# Mutating a minibinder against a DUF1330 domain-containing protein

The target is a DUF1330 domain-containing protein from Acidimicrobiales.

Target sequence: MSVYMMISYDVSDPEGFAAYNPGSLKEIFATVTKHGGAIVGAGPTDAVTGTPAQTCVCLTFPDADAARAWLDDDEYAPLKAIRYGSTTNITEYIVPAL

Starting minibinder: NELEEYKKYKRKELEKEQKEREKEMEEEFEKNMKKAGKDRKLRKRIERKARNYYYSLRLKFDIKFYLLEEAQ

Modelled complex:
């Protein structure tokens, strides 16, 4: 069953983050595609209620195992390290698609 | 060729959309700063929120430009 993977964060180090987005978009999306995923949403959050992180990216994957395999992918790992080192308030979770 | 002309047209549309969103953001920032007046804590919060929004907006458009460039 396909899933959405939600990734939200605040950019705490914009100079460092630039190496990830936009600097590595090709490499990032190559790893997403490798696991059958695609990007379907991205940008500033509009906080209707609560205090979500300022940025959210939404990916699709064919199932939860694929989403987790992408996040743990060795080719993605150095890119993930840039994101984790330049952002705070990180939440990553999976929602089953209908 | 036809693909390159299509991408050129769509790129200009995205640039226009980005400029419009950035202008709206700047207008909202100025409005909020005017309302905040001399309240230094509120002004700093408004500045931080506007900066964070700008980076998130840039992220969105950077991805959209990338996806357009990769379109077949």
């Amino acid at each position: 069953m396909s899933v959405y993977m939600m990734i939200s964060y605040d950019v705490s180090d914009p100079e460092g983050f630039a190496a990830y987005n936009p600097g590595s978009l090709k490499e990032i999306f190559a790893t997403v595609t490798k696991h059958g995923g695609a990007i379907v949403g991205a940008g500033p959050t509009d906080a209707v209620t609560g205090t979500p992180a300022q940025t959210c990216v939404c990916l699709t994957f064919p199932d939860a195992d694929a989403a987790r395999a992408w996040l743990d992918d060795d080719e993605y790992a150095p890119l993930k390290a840039i994101r984790y080192g330049s952002t705070t308030n990180i939440t990553e979770y999976i929602v089953p698609a209908l | 060729n036809e693909l390159e002309e299509y991408k050129k047209y769509k790129r200009k549309e995205l640039e226009k959309e980005q400029k419009e969103r950035e202008k709206e953001m700047e207008e909202e920032f100025e409005k909020n700063m005017k309302k905040a007046g001399k309240d230094r804590k509120l002004r700093k919060r408004i500045e931080r929120k506007a900066r964070n929004y700008y980076y998130s907006l840039r992220l969105k458009f950077d991805i959209k430009f990338y996806l357009l460039e990769e379109a077949q």

Every structure and effect reported here comes from a computed model of the complex, not from measurement.

Design 1. Leu59Gly removes a side chain from the binder's second helix, where it rests against the target's Phe17, Asn21, Ala42 and Thr55. The design ranks about level with the start, which remains the running best. Gly59 makes a backbone hydrogen bond to target Asn21, while binder Tyr55 reaches target Val11, and binder Ser56 and Lys60 reach target Gly43. These gains may offset the lost packing.

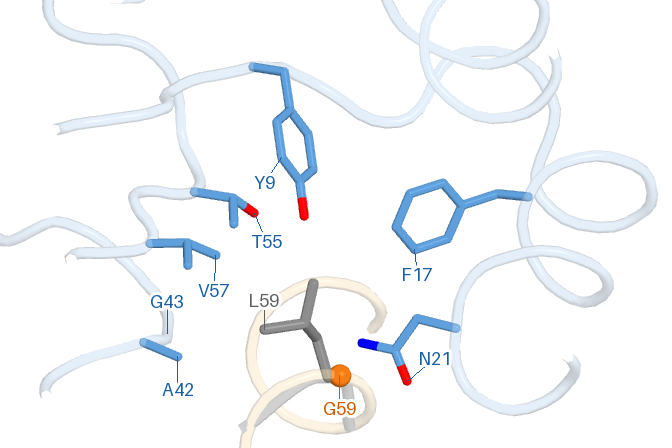
Leu59Gly near target Phe17, Asn21, Ala42 and Thr55, with the old side chain gray, the new residue orange and the target's residues blue. These views use one predicted model apiece and draw its polar contacts as dashes; the text goes by what most predictions agree on, which may be fewer bonds.

Design 2. Leu57Val shortens a residue on the same helix that only grazes the target's Pro44. The modelled interaction is essentially unchanged, and the mutation is not kept. Valine sits more closely against that proline, but the added contact apparently counts for little.

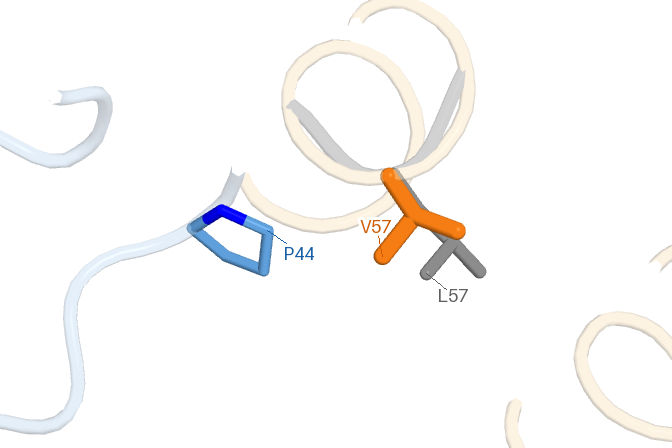
Leu57Val beside target Pro44.

Design 3. Leu57Pro puts proline in place of the same leucine, at the edge of target Pro44. This design ranks far lower, and the model cannot place it reliably on the target. Proline lacks the amide hydrogen needed for helical hydrogen bonding, so it probably distorts the helix that carries the binder's contacts.

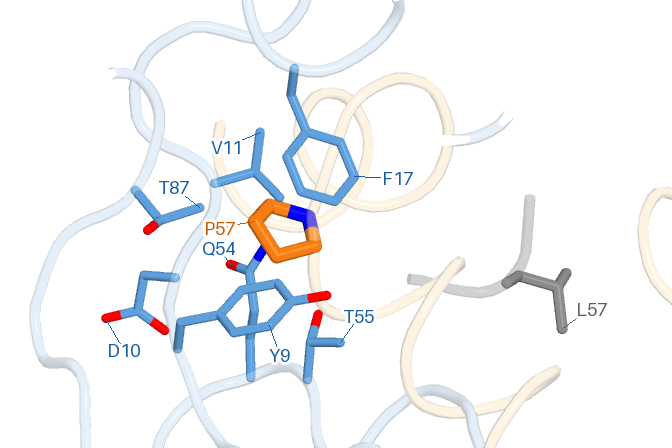
Leu57Pro overlaid on the earlier design's pose, with target Val11, Phe17, Gln54 and Thr55 among the residues drawn.

Design 4. Asp62Thr/Ile63Leu changes an aspartate lying against target Pro22 and an isoleucine nestled among target Leu25, Phe29 and Ile39. The modelled interaction gets weaker. Thr62 touches Leu25 instead of Pro22, and Leu63 keeps only Phe29 and Ile39. Despite new contacts elsewhere, binder Leu59 loses target Phe17 and Thr55. Poorer central packing may be the cost, though neither mutation can be singled out.

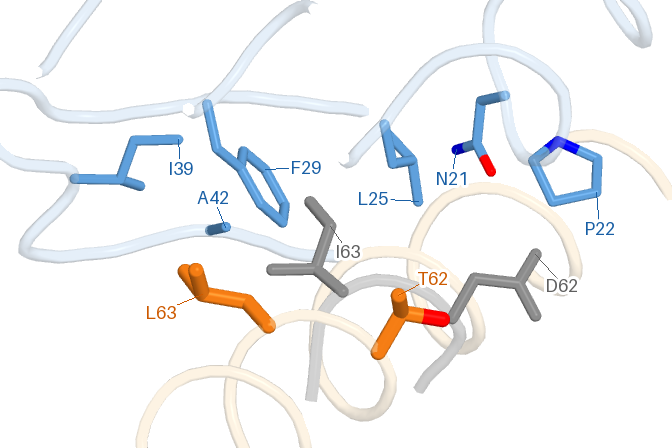
Asp62Thr/Ile63Leu with target Pro22, Leu25, Phe29 and Ile39.

Design 5. Lys60Val replaces a long, flexible binder side chain that lies against Ala42, on a target strand. The design ranks lower than the running best. Val60 touches target Gly43 instead. Lysine's hydrocarbon stem may cover this surface better than a short, branched side chain can, and valine is also less favorable in a helix.

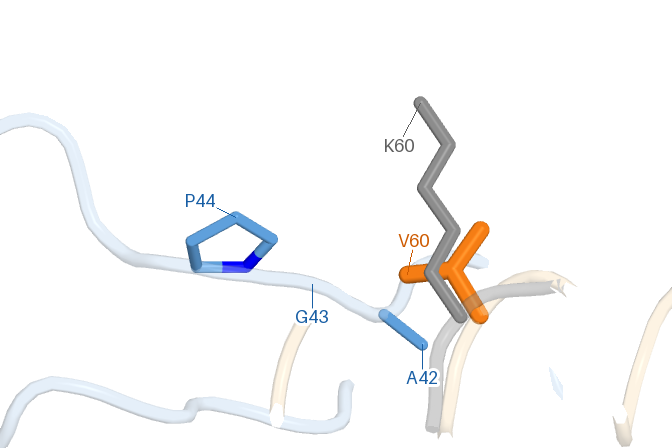
Lys60Val beside target Ala42, Gly43 and Pro44.

Design 6. Lys60Thr/Ile63Glu alters both the contact with target Ala42 and the isoleucine that meets target Leu25, Phe29 and Ile39. The modelled interaction gets much weaker. The binder shifts, Thr60 hardly reaches Ala42, and binder Asn52 and Ser56 lose their hydrogen bonds to target Gln54. Glu63 retains Phe29 and Ile39 and hydrogen-bonds to the Ile39 backbone. A charge on this hydrophobic patch is probably costly, but shortening position 60 may contribute too.

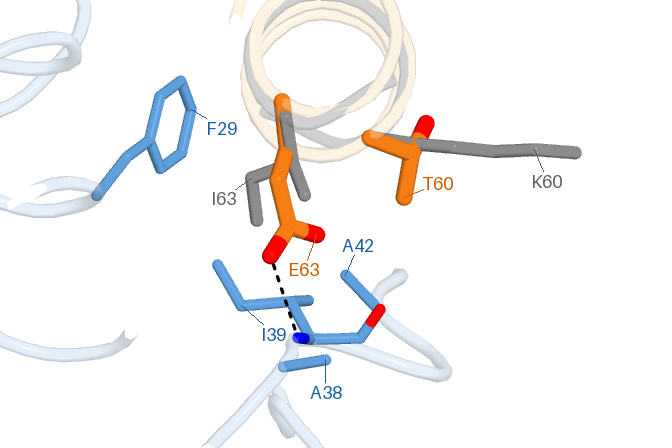
Lys60Thr/Ile63Glu near target Phe29, Ile39 and Ala42, with the old binder overlaid on the new pose.

Design 7. Leu59Ile/Asp62Tyr reshapes the leucine touching target Phe17, Asn21, Ala42 and Thr55, and enlarges the residue next to target Pro22. The pair ranks far lower, with no dependable placement of the binder. A bulky ring may crowd the target near Pro22, or isoleucine may fit poorly, but there are no trustworthy contacts to decide between them.

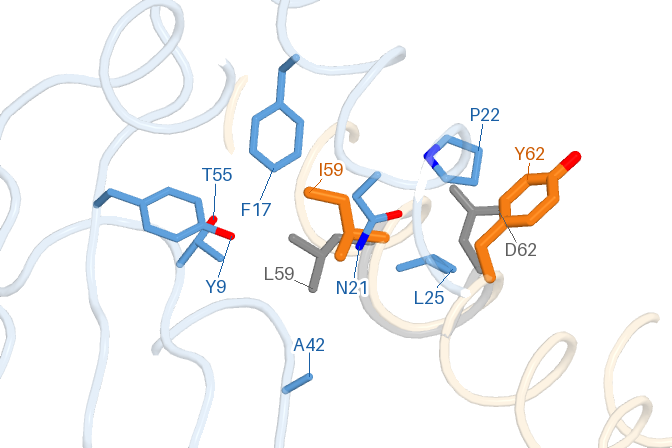
Leu59Ile/Asp62Tyr overlaid on the earlier design's pose, near target Phe17, Asn21, Pro22 and Thr55.

Design 8. Leu59Val puts a shorter, branched side chain in place of the leucine amid target Phe17, Asn21, Ala42 and Thr55. The modelled interaction gets stronger, and this design becomes the running best. Val59 keeps just Phe17 and Thr55. Binder Asn52, Tyr55 and Ser56 gain packing against target Asp10, Val11 and Thr55, respectively, while hydrogen bonds to target Gln54 and Thr55 disappear. Valine may let the helix settle more snugly while preserving hydrophobic contact that glycine cannot supply.

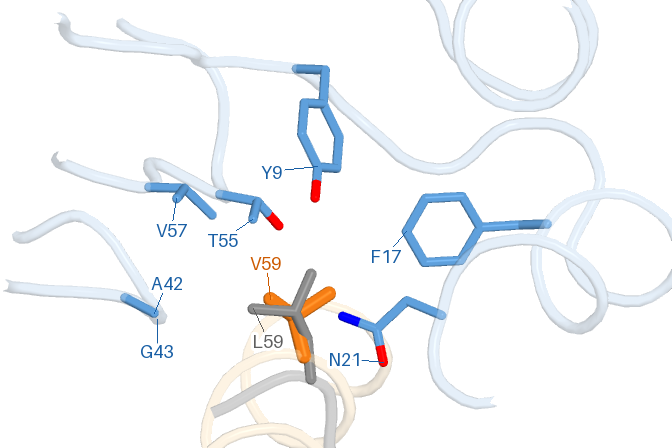
Leu59Val with target Phe17, Asn21, Ala42 and Thr55.

Design 9. Asp62Ser/Ile63Ala, made with Val59 now in place, shrinks the residue on target Pro22 and the one on target Leu25, Phe29 and Ile39. It ranks lower. Ser62 hydrogen-bonds to target Asn21, but Ala63 only brushes the surface, and binder Tyr66 loses target Leu25. The underfilled hydrophobic patch plausibly outweighs the added hydrogen bonds, although the two mutations are not tested apart.

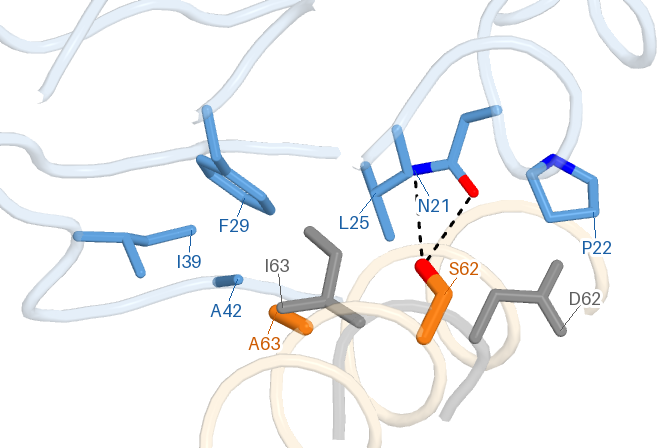
Asp62Ser/Ile63Ala with target Asn21, Pro22, Leu25, Phe29 and Ile39.

Design 10. Leu57Glu/Tyr66Glu introduces negative charges at a leucine now resting on target Pro44 and a tyrosine lying across Leu25, Lys26 and Phe29 of a target helix. The result is a weaker modelled interaction. Both glutamates keep the same partners, though binder Asn52 loses target Asp10 and binder Lys60 loses target Pro44. Carboxylates likely suit these largely nonpolar surfaces less well, even with the target's Lys26 nearby.

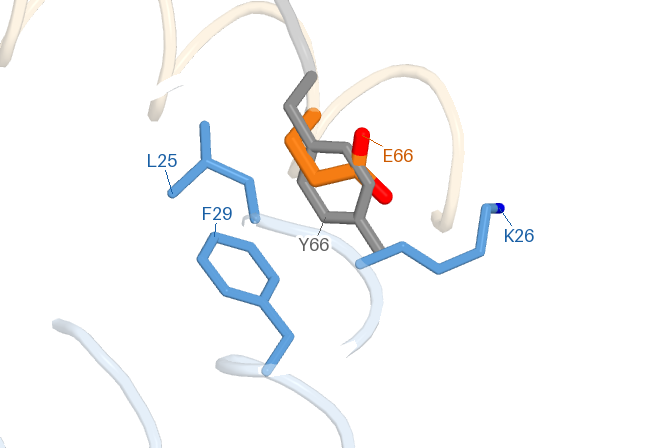
Tyr66Glu against target Leu25, Lys26 and Phe29.

Design 11. Val59Ile adds a carbon to the binder side chain touching target Phe17 and Thr55. The design ranks below the running best. Ile59 holds both partners and also reaches target Tyr9. Binder Ser56 regains its hydrogen bonds, while binder Lys60 loses target Pro44. As with leucine, the extra bulk may keep the helix from settling, so more contacts need not mean a better fit.

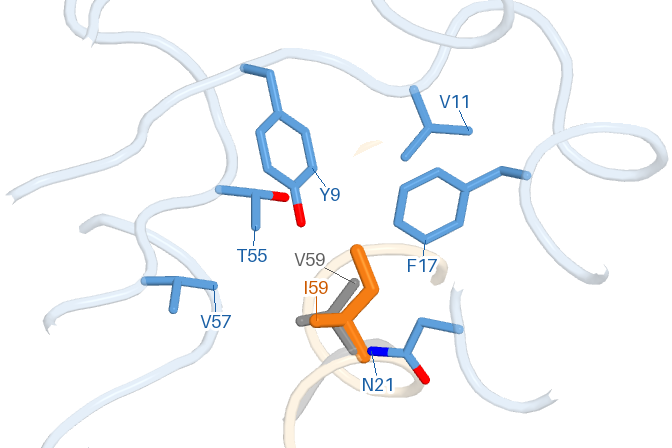
Val59Ile with target Tyr9, Phe17 and Thr55.

Design 12. Ser56Asp/Leu57Phe changes a small residue tucked against target Pro44, Gln54 and Thr55, along with the neighboring leucine on Pro44. The modelled interaction gets far weaker, and the binder's position becomes uncertain. Burying a charge at position 56 could be responsible, as could the larger ring at 57.

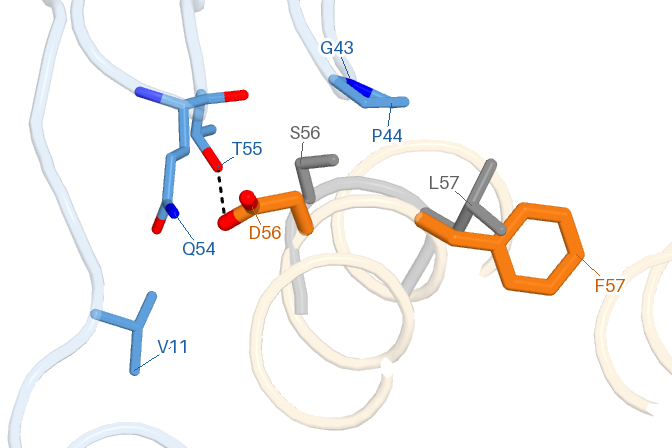
Ser56Asp/Leu57Phe near target Pro44, Gln54 and Thr55.

Design 13. Tyr55Asn/Leu57Ile swaps the binder's aromatic ring on target Val11 and Pro14 for a small amide, and reshapes the leucine on target Pro44. This combination ranks lower. Asn55 still touches both partners, while Ile57 makes only glancing contact with Pro44. Valine was tolerated at 57 in the starting design, so losing the ring's broad surface is the likelier cause, though this is not isolated.

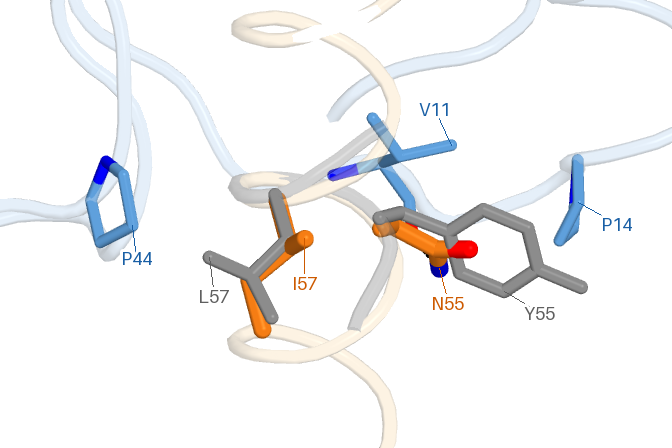
Tyr55Asn/Leu57Ile with target Val11, Pro14 and Pro44.

Design 14. Asn52Tyr/Ser56Ile enlarges an asparagine touching target loop residues Asp10 and Gln54, and the serine against target Pro44, Gln54 and Thr55. The design ranks much lower, and no reliable arrangement of the complex emerges. The two binder positions lie a helical turn apart, and their added bulk may prevent a close approach to the target.

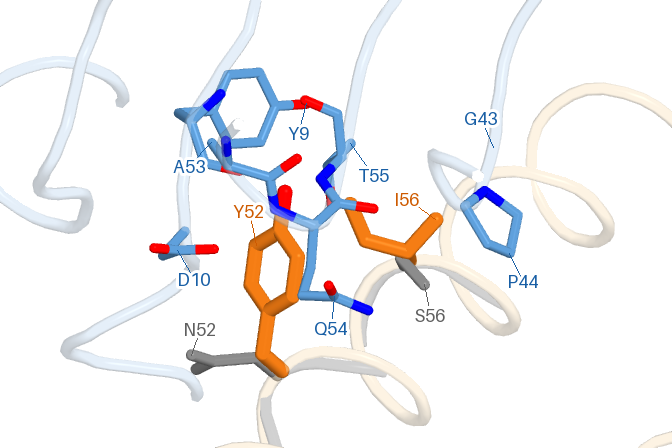
Asn52Tyr/Ser56Ile overlaid on the earlier design's pose, near target Asp10, Pro44, Gln54 and Thr55.

Design 15. Arg51Phe/Ile63Leu replaces an arginine that touches target Pro14 and the isoleucine on target Leu25, Phe29 and Ile39. The modelled interaction gets weaker. Both new residues keep the same partners, so the contacts do not explain the drop. Leu63 also appears in design 4, which hints that isoleucine's shape is preferred, but each time another mutation comes with it.

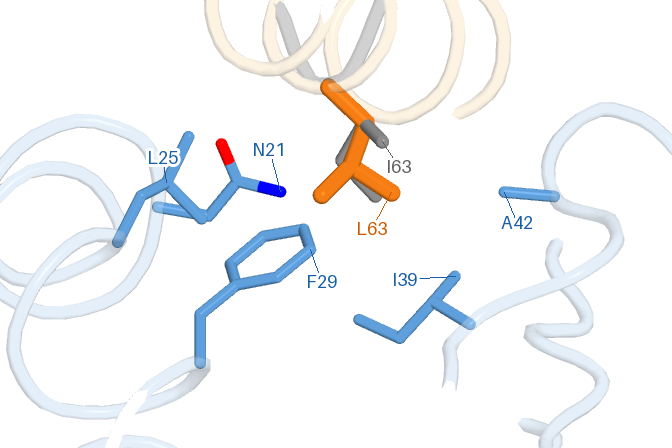
Ile63Leu with target Leu25, Phe29 and Ile39.

Design 16. Arg58Gln/Asp62Asn neutralizes two binder residues, an arginine with no consistent target contact and the aspartate against target Pro22. The design ranks higher and becomes the running best. Asn62 stays on Pro22 and adds a hydrogen bond to target Asn21, which Gln58 only skims. A neutral amide may be easier to bury here than a carboxylate, and it combines two contacts that serine did not. The gain cannot be assigned to either mutation alone.

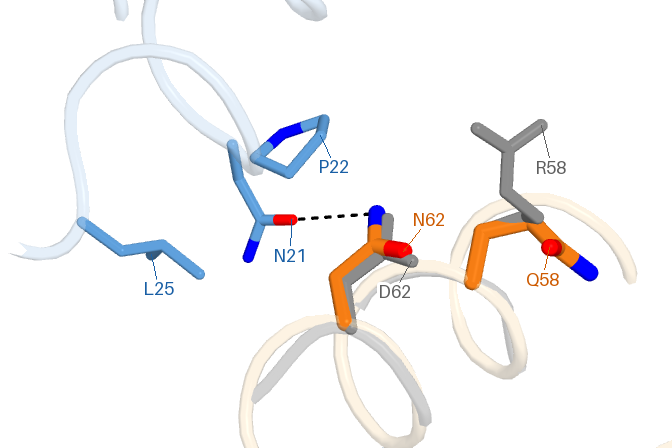
Arg58Gln/Asp62Asn near target Asn21, Pro22 and Leu25.

The best design overall is design 16, carrying Arg58Gln/Leu59Val/Asp62Asn. It ranks far higher than the start, and its interface is predicted with confidence.

Final minibinder: NELEEYKKYKRKELEKEQKEREKEMEEEFEKNMKKAGKDRKLRKRIERKARNYYYSLQVKFNIKFYLLEEAQ

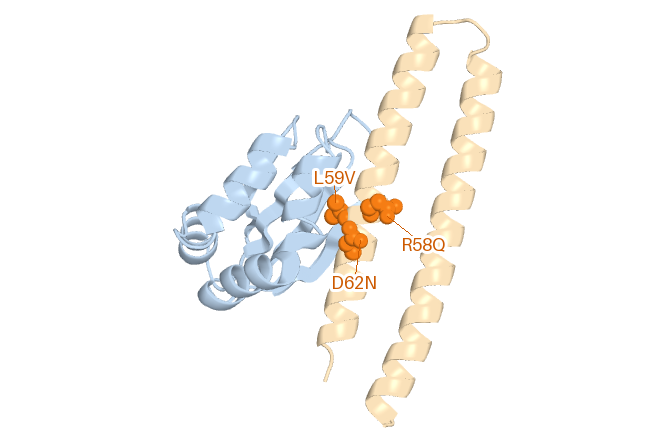
The whole final complex, with the target pale blue, the binder pale orange and the side chains that differ from the start as orange spheres.

For this target, the predictions favor one intact helix whose side chains match the space available. At its center, binder position 59 does best with a compact hydrophobic valine against target Phe17 and Thr55. Toward the helix's end, the favored residues are Ile63 on target Leu25, Phe29 and Ile39, and aromatic Tyr66 on target Leu25, Lys26 and Phe29. A neutral Asn62, accompanied by Gln58, suits target Asn21 and Pro22.

Elsewhere, the predictions favor keeping the binder's long Lys60 over target Ala42, its Tyr55 ring on target Val11 and Pro14, and small polar residues at 52 and 56, near target Asp10, Pro44, Gln54 and Thr55. Binder Arg51 stays against target Pro14, and Tyr53 and Leu57 against target Pro44.

The predictions disfavor proline at binder position 57, valine at 60 and anything larger than valine among the residues tried at 59. With less certainty, since the evidence comes from paired mutations, they also argue against bulk at 52, 56 or 62, negative charge at 56, 57, 63 or 66, and shrinking the side chains at 55 or 63.